Q: The target is a DUF4387 family protein from Alphaproteobacteria: MAKLKDVARYVRSKAAGPFWITVDIFFPSRDVYDISRDAAGLATTAIEQALRLDPGSAKRVDVPDLAVIKYAYPRRHAQGGAFERDMHGGQQFVPLLELEI

The starting antibody Fv has heavy (HC) and light (LC) chains, each numbered sequentially: VH: QVQLVQSGAEVKKPGSSVKVSCKASGGTLNNYVVNWVRQAPGQGLEWMGGILPIFGTTNYAQKFQGRVTITADKSTSTAYMELSSLRSEDTAVYYCARDLSSEWYGPNAMGVWGQGTTVTVSS VL: QSVLTQPPSASGTPGQRVTISCSGSSSNIGIQDVNWYQQLPGTAPKLLIYDNDERPSGVPDRFSGSKSGTSASLAISGLQSEDEADYYCAAVDEDRPASVFGGGIKLTVL

Predicted structure:
């Protein structure tokens, strides 16, 4: 098994409009994407667990032509705490870097 | 180069509905956030809501919740905004605007705008 | 009343530098990137600055943006007559949540 940070070319997150956070996993090539896409650690349920999301709250869409897997989930409102201090959504992906896939 | 082409001007009576279309030519809407923004005569810009067509998810400004419905047809790269229970205060130019970023990193900003659709609500 | 506050107007003469301000709060500009839009009379808005200080392709480098705390600024150097327009700041506000605009500032080039 490999860690996501060692397989992906780039992982990012950002706010998508006022309601959503998106997480994108860019693979270095179509071949690496094809090998990786069915890994258990990239299932929507695994991503929900790694990001501590409510079960069933995330959606996954693959973009094979760009070698990308995309996830979207609802944005939490600010109430204090570690995740609520990431105001641009730019650090939401960090728990995924150590994820085994 | 992507262009957003909106449907033509509309004259509506109070209490009716209007549905404005926004079609991408030379590109797609499917993997971009598409926003709807209106501008009443002599007034500023007002965000109404948006859609992320690839996921099928929508967000609406609270002011319009219950009156606005935003949809998209991925097969034609067309977004729609429907506003119901029209009032004279809804007289405005309605714009669609696509996010500048594609589907990886990039700005969360409205980079491509339609030409606008004038909706006039009069008795 | 717009969520983001801009003065209603500003003016300058050709060749000068003008700064256009935008004031928000901790729920928007304080935690979210600021975008700027230019609207020439009778036309749709155009993205001028994104992510606080980035220019889209085709926007001259005489346009620049900055952000400090809960405020943002758009600076226009080498002012030209075609810069006469309305200028809007924008950001996401997490508390509504919504995209929010400033009220717009009318720039007159004298």
């Amino acid at each position: 098994m490999a860690k996501l940070k060692d397989v992906a070319r780039y992982v990012r997150s950002k706010a998508a409009g006022p309601f959503w956070i998106t997480v994108d996993i860019f693979f270095p090539s179509r071949d690496v994407y094809d090998i990786s896409r069915d890994a258990a650690g990239l299932a929507t349920t695994a991503i929900e667990q790694a990001l501590r999301l409510d079960p069933g709250s995330a959606k996954r869409v693959d973009v094979p032509d760009l070698a990308v897997i995309k996830y979207a989930y609802p944005r939490r409102h600010a109430q204090g705490g570690a995740f609520e201090r990431d105001m641009h959504g730019g650090q939401q992906f960090v728990p995924l870097l150590e994820l085994e896939i | 180069q992507v262009q957003l082409v909106q449907s033509g001007a509309e004259v509506k009576k109070p209490g009716s509905s209007v549905k404005v279309s926004c079609k991408a030519s030379g590109g797609t809407l499917n993997n971009y956030v598409v926003n709807w923004v209106r501008q009443a005569p002599g007034q500023g810009l007002e965000w109404m809501g948006g859609i992320l067509p690839i996921f099928g998810t929508t967000n609406y400004a609270q002011k319009f919740q219950g009156r606005v419905t935003i949809t998209a047809d991925k097969s034609t790269s067309t977004a729609y905004m429907e506003l119901s229970s029209l009032r004279s205060e809804d007289t405005a130019v309605y714009y669609c605007a696509r996010d500048l970023s594609s589907e990886w990193y990039g700005p969360n900003a409205m980079g491509v705008w339609g030409q606008g659709t004038t909706v006039t609500v009069s008795s | 009343q717009s969520v983001l506050t801009q003065p209603p107007s500003a003016s300058g003469t050709p060749g000068q530098r003008v700064t256009i301000s935008c004031s928000g709060s901790s729920s928007n500009i304080g935690i979210q990137d600021v975008n700027w839009y230019q609207q020439l009379p009778g036309t749709a808005p155009k993205l001028l600055i994104y992510d606080n200080d980035e220019r889209p392709s085709g926007v001259p480098d005489r346009f620049s943006g900055s952000k400090s705390g809960t405020s943002a600024s758009l600076a226009i150097s080498g002012l030209q007559s075609e810069d006469e327009a309305d200028y809007y700041c924008a950001a996401v506000d997490e508390d509504r949540p919504a995209s929010v605009f400033g009220g717009g500032i009318k720039l007159t080039v004298l």

A: Every structure and outcome here is a model's prediction rather than an experimental result.

Q: What is your verdict on HC W104R: a help, a hindrance, or neither for binding?

A: Neither, by prediction, so the starting sequence remains the working design. In CDR-H3, the tryptophan rests against target F26, whereas arginine finds no lasting partner. HC T57 also loses its hydrogen bond to target W20, suggesting that neither contact is essential here.

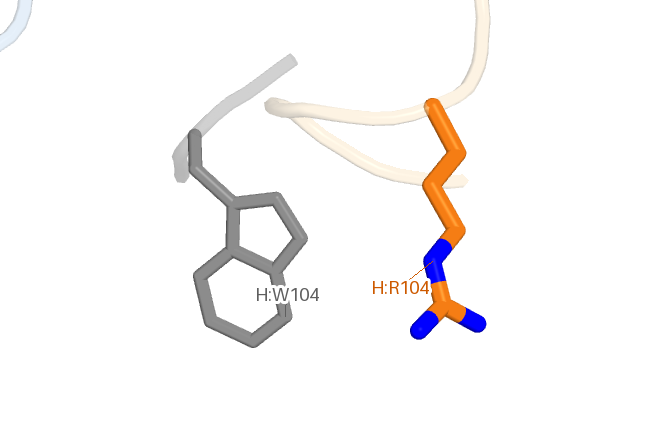
HC W104R, with no target residue near enough to draw; close-ups show old side chains gray, new ones orange and target residues blue. Throughout, dashed lines are the polar contacts of just the one model drawn; some don't hold up in repeat predictions, and the text doesn't count them.

Q: Explain what HC E103Y does to binding.

A: It enhances predicted binding and joins the working design. This CDR-H3 glutamate only grazes target R12, D24 and K70. Tyrosine packs against target A16 and T22 and hydrogen-bonds to K70. Its ring probably covers those small side chains better while still offering a polar group.

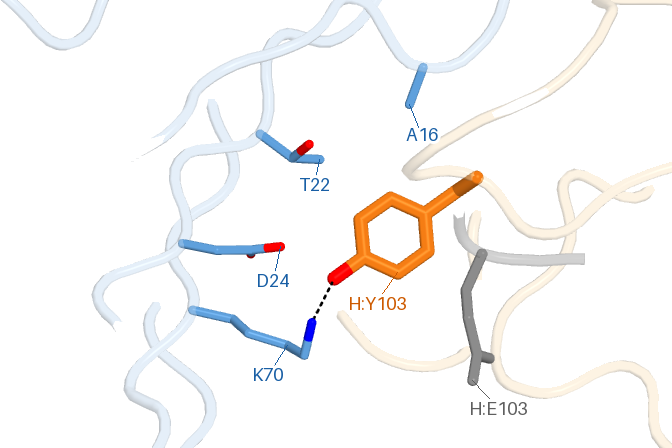
HC E103Y with target A16, T22, D24 and K70.

Q: Which direction does affinity move with HC W104D?

A: Sharply upward in the prediction, and the substitution is kept. In the working design, tryptophan now lies against target R12 and D24; aspartate instead makes a backbone hydrogen bond with target K14. A small acidic residue may suit surroundings that include the target's basic R12, K14 and K70.

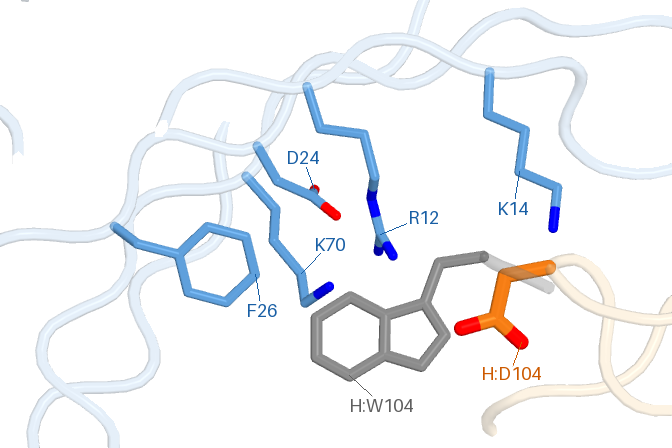
HC W104D with target R12, K14, D24, F26 and K70.

Q: With HC G56E, does the binder become less sticky toward the target?

A: No, it is predicted to be about equally sticky, so glycine stays. This CDR-H2 position goes from no steady contact to a backbone hydrogen bond with target K59. Meanwhile, HC T57 trades packing against K59 for a hydrogen bond to target W20, with no evident net benefit.

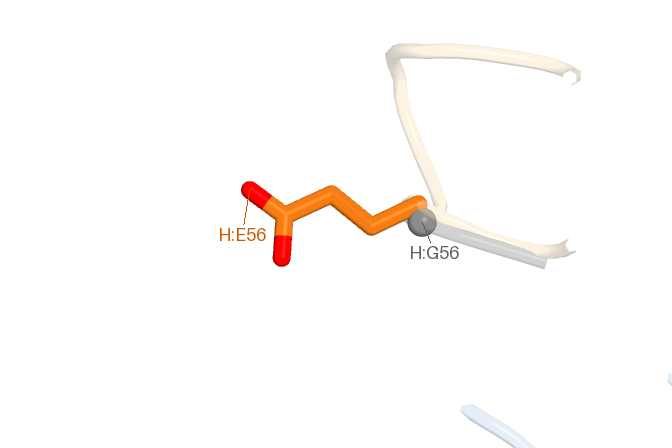
HC G56E, with no target residue near enough to draw.

Q: Does HC Y103W make the association less stable?

A: Yes, the modelled association is far less stable. Tyrosine sits against target A16 and T22, its backbone now hydrogen-bonded to that of target G17. The tryptophan candidate cannot be placed reliably, so crowding by the larger ring is only a guess.

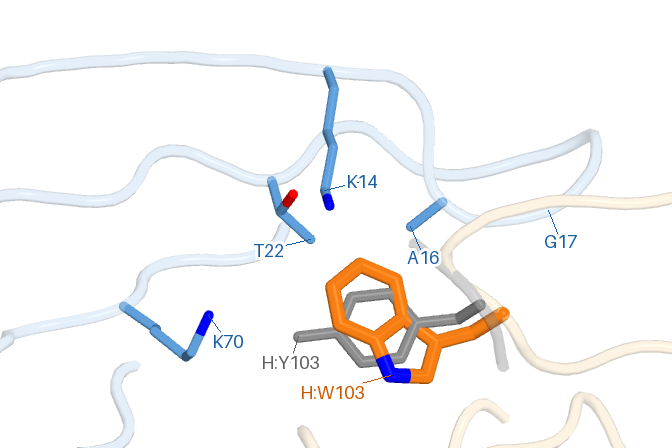
HC Y103W with target K14, A16, G17, T22 and K70.

Q: Is HC Y103D a help, a hindrance, or neither?

A: A major predicted hindrance. Aspartate gives up tyrosine's contacts and merely brushes target K14 and A15. The binder shifts, and HC D104 loses its bond to K14. New packing of HC I54 against target K70 and LC P97 against target F19 apparently cannot replace the ring.

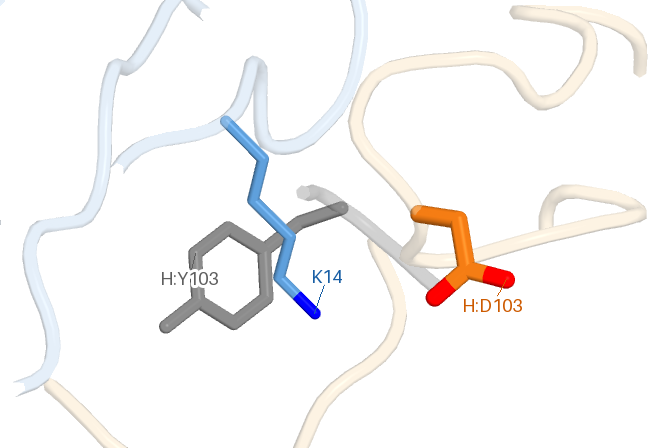
HC Y103D with target K14.

Q: What does HC N59W do to binding?

A: It severely impairs predicted binding. This CDR-H2 asparagine lies against target F19. Tryptophan keeps that contact and adds target P74, while HC T57 gains a hydrogen bond to target W20. These contacts do not explain the loss.

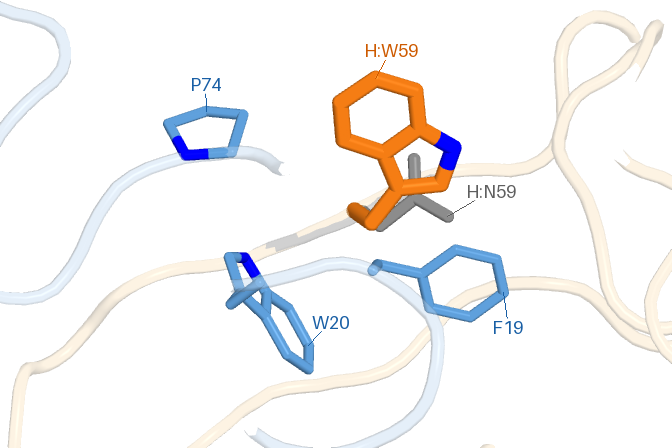
HC N59W with target F19, W20 and P74.

Q: Which way does affinity go with HC V33K?

A: Steeply downward, as computed. The CDR-H1 valine nestles against target W20, while lysine yields no trustworthy arrangement of the complex. A long, charged side chain plausibly fits poorly where a compact hydrophobic one meets the ring.

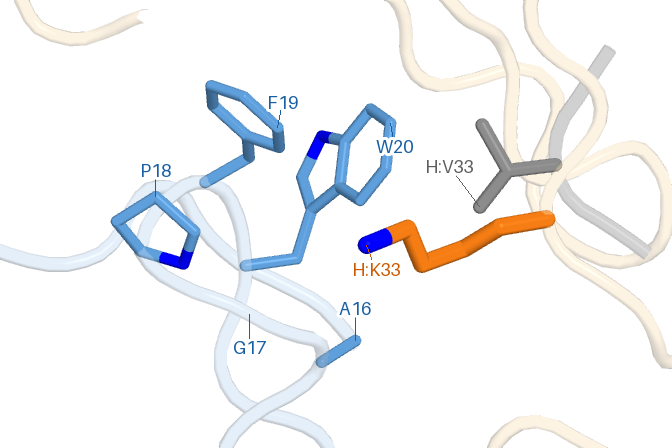
HC V33K with target A16, G17, P18, F19 and W20.

Q: Is the HC L52F candidate less sticky?

A: Yes, far less sticky in the prediction. This CDR-H2 leucine also leans on target W20, and with phenylalanine the binding geometry is uncertain. Both are hydrophobic, so size or shape is the likelier problem.

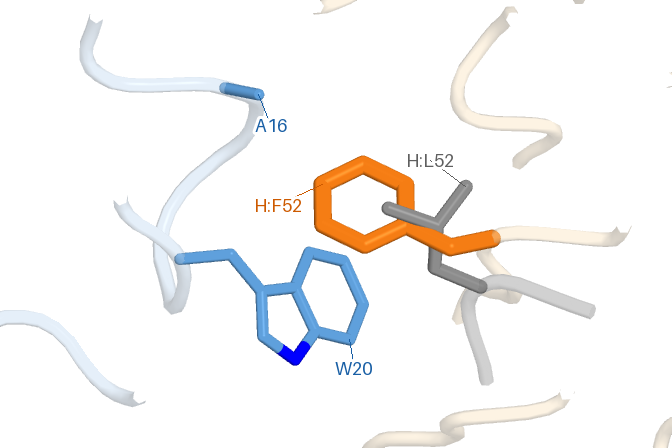
HC L52F with target A16 and W20.

Q: Do HC T57S and LC S99W together destabilize the association?

A: No, it is predicted to become more stable, and both enter the working design. In CDR-H2, serine keeps threonine's packing with target W20 but loses K59. In CDR-L3, tryptophan settles against target F19, which the old serine hardly reaches, and LC P97 gains contact there too. Better coverage of that aromatic ring could explain the gain, but neither substitution is tested alone.

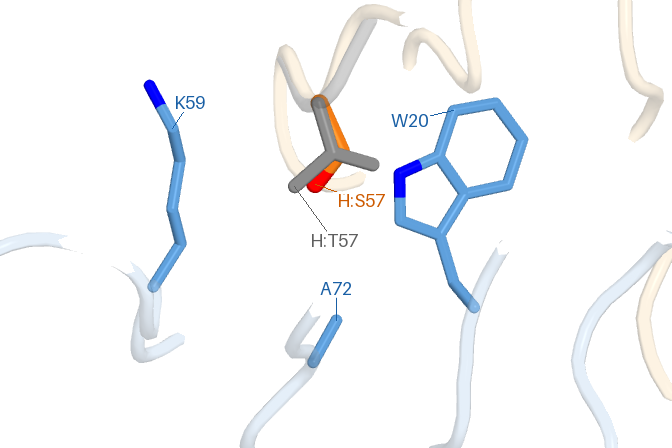
HC T57S with target W20, K59 and A72.

Q: What is your verdict on HC S57I: help, hindrance, or neither?

A: Neither, really, in the model, so serine stays. Isoleucine retains the contact with target W20 and adds K59, A72 and Y73. Touching more of the target does not necessarily improve a candidate.

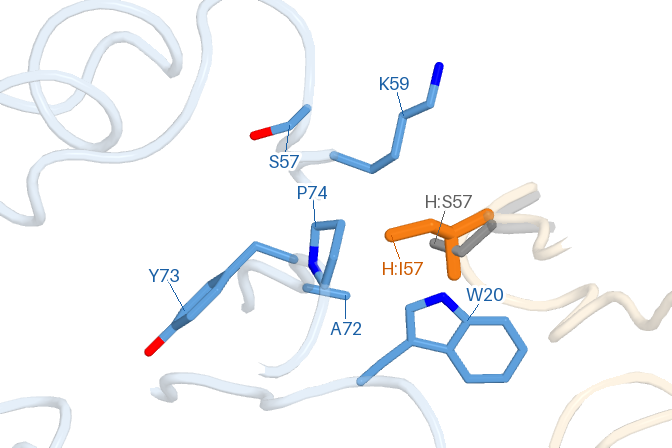
HC S57I with target W20, K59, A72 and Y73.

Q: Explain how LC D95N affects binding.

A: It leaves predicted binding essentially unchanged and is not kept. Both residues at this CDR-L3 position only skim target H77, so the charge seems to matter little.

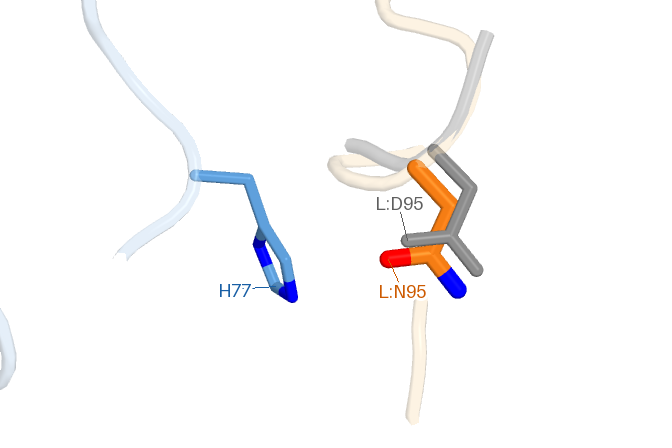
LC D95N with target H77.

Q: Where does affinity move with HC N59M?

A: Predicted affinity stays about level, and asparagine remains. Methionine preserves the packing against target F19 and also reaches W20. Its flexible chain may be accommodated where tryptophan's rigid bulk is not.

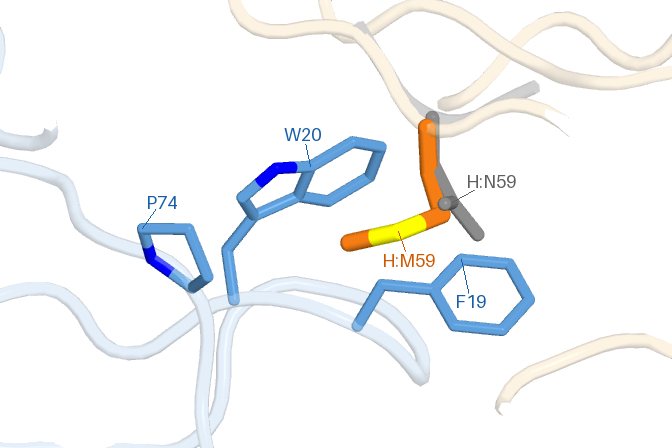
HC N59M with target F19, W20 and P74.

Q: With HC Y103L and HC N108Y, does the binder become less sticky?

A: Yes, it is expected to be less sticky. Leucine holds on to target A16 but loses T22 and the backbone bond with G17. At HC 108, also in CDR-H3, tyrosine covers target G17 and P18 just as asparagine does. Elsewhere, HC I54, HC N59 and LC W99 gain contacts with target V61, W20 and P18, respectively. Losing HC Y103 is a plausible cause, though the paired substitutions cannot be separated.

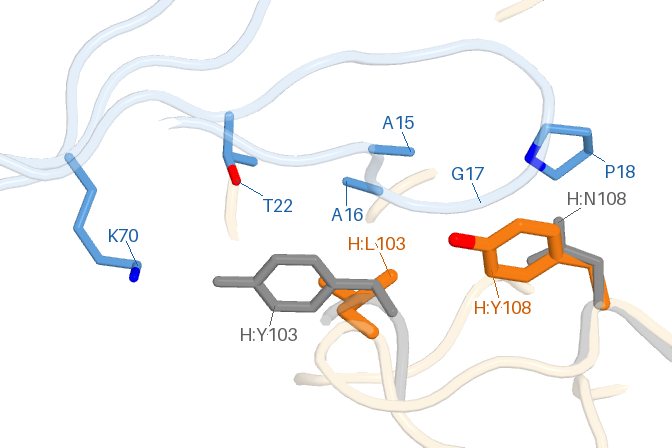
HC Y103L and HC N108Y with target A16, G17, P18 and T22.

Q: Does HC G56A make the complex less stable?

A: No, computed stability is about the same, and glycine stays. Alanine turns a glancing contact with target K59 into a backbone hydrogen bond. As with glutamate here, that bond brings no apparent advantage.

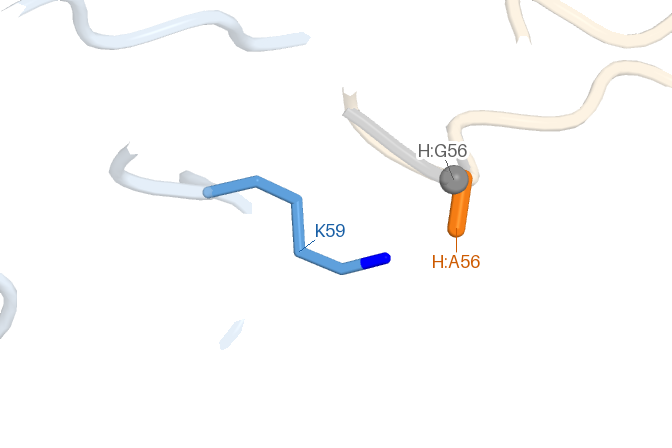
HC G56A with target K59.

Q: Are HC T58V and LC E94S together a help, a hindrance, or neither?

A: Neither, according to the prediction, so the working design stands. In CDR-H2, valine, like threonine, scarcely meets target W20. In CDR-L3, serine loses glutamate's backbone hydrogen bond to target H77 and only brushes it, suggesting that the bond is dispensable in this pairing.

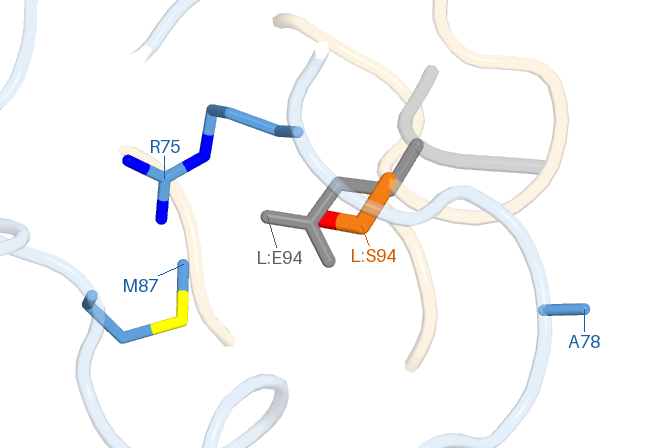
LC E94S with target R75, A78 and M87.

Q: What do HC S57L and LC Q32M do to binding?

A: They leave modelled binding much as it is and are not carried forward. Leucine extends serine's contact with target W20 to K59 and A72, while LC 32, in CDR-L1, has no steady partner either way. HC F55 loses contact with target Y71, and LC E94 loses its bond to target H77. The gains and losses may cancel, or may all be minor.

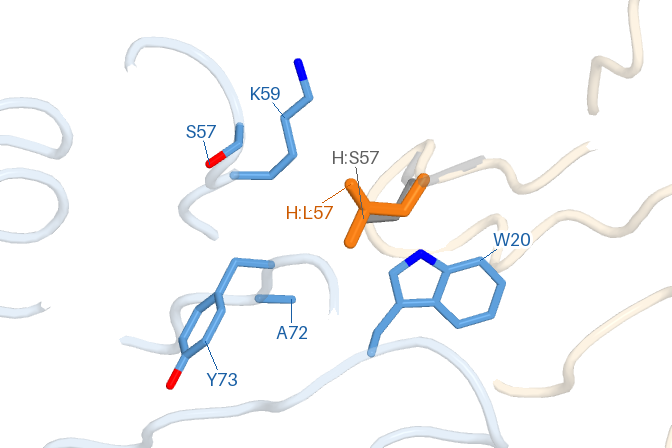
HC S57L with target W20, K59, A72 and Y73.

Q: In which direction does HC T58I take affinity?

A: Nowhere much, as predicted, and threonine stays. Both side chains sit at the fringe of target W20, probably too peripheral for the added hydrophobicity to count.

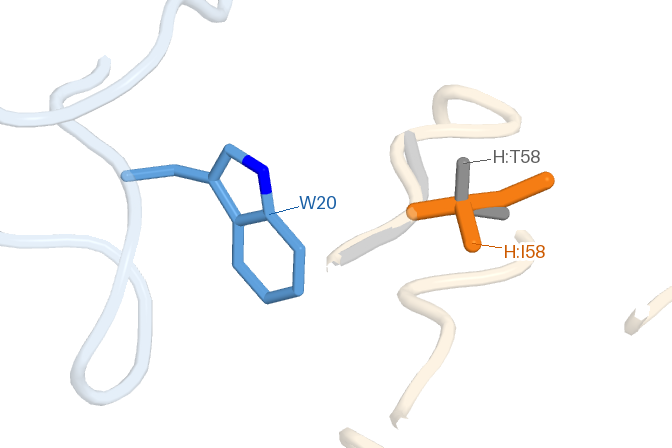
HC T58I with target W20.

Q: Which candidate comes out best overall?

A: The one carrying HC T57S, HC E103Y, HC W104D and LC S99W. It is predicted to bind far better than the start, with a confidently modelled interface.

Its sequence is: VH: QVQLVQSGAEVKKPGSSVKVSCKASGGTLNNYVVNWVRQAPGQGLEWMGGILPIFGSTNYAQKFQGRVTITADKSTSTAYMELSSLRSEDTAVYYCARDLSSYDYGPNAMGVWGQGTTVTVSS VL: QSVLTQPPSASGTPGQRVTISCSGSSSNIGIQDVNWYQQLPGTAPKLLIYDNDERPSGVPDRFSGSKSGTSASLAISGLQSEDEADYYCAAVDEDRPAWVFGGGIKLTVL

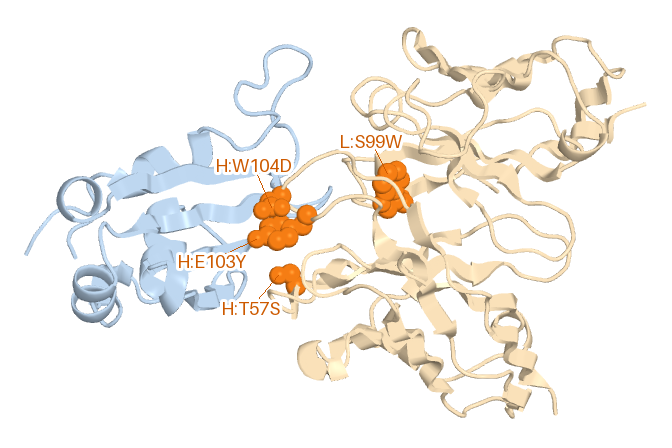
The whole final complex, with the target pale blue, the binder pale orange and side chains that differ from the start as orange spheres.

Q: What does this target want from a binder?

A: The predictions favor tyrosine at HC 103, lying over target A16 and T22 with a backbone bond to G17, and a small acidic aspartate at HC 104 near target K14.

They also favor well-fitted, largely hydrophobic packing around the target's P18, F19 and W20. HC V33, L52 and S57 meet target W20; HC W47 and N59 join LC P97 and W99 around target F19; and HC N108 and LC V92 cover target P18. HC S57 and LC W99 are supported as a pair. The aromatic HC F55 spans target strand residues including V61 and K70 through A72, though no candidate varies it.

The predictions argue against tryptophan or aspartate at HC 103, lysine at HC 33, phenylalanine at HC 52 and tryptophan at HC 59. The alternatives tried at HC 56 and 58 and LC 32, 94 and 95 make little difference, as do larger aliphatic residues at HC 57. Fit at the central positions appears to matter more than extra contacts around them.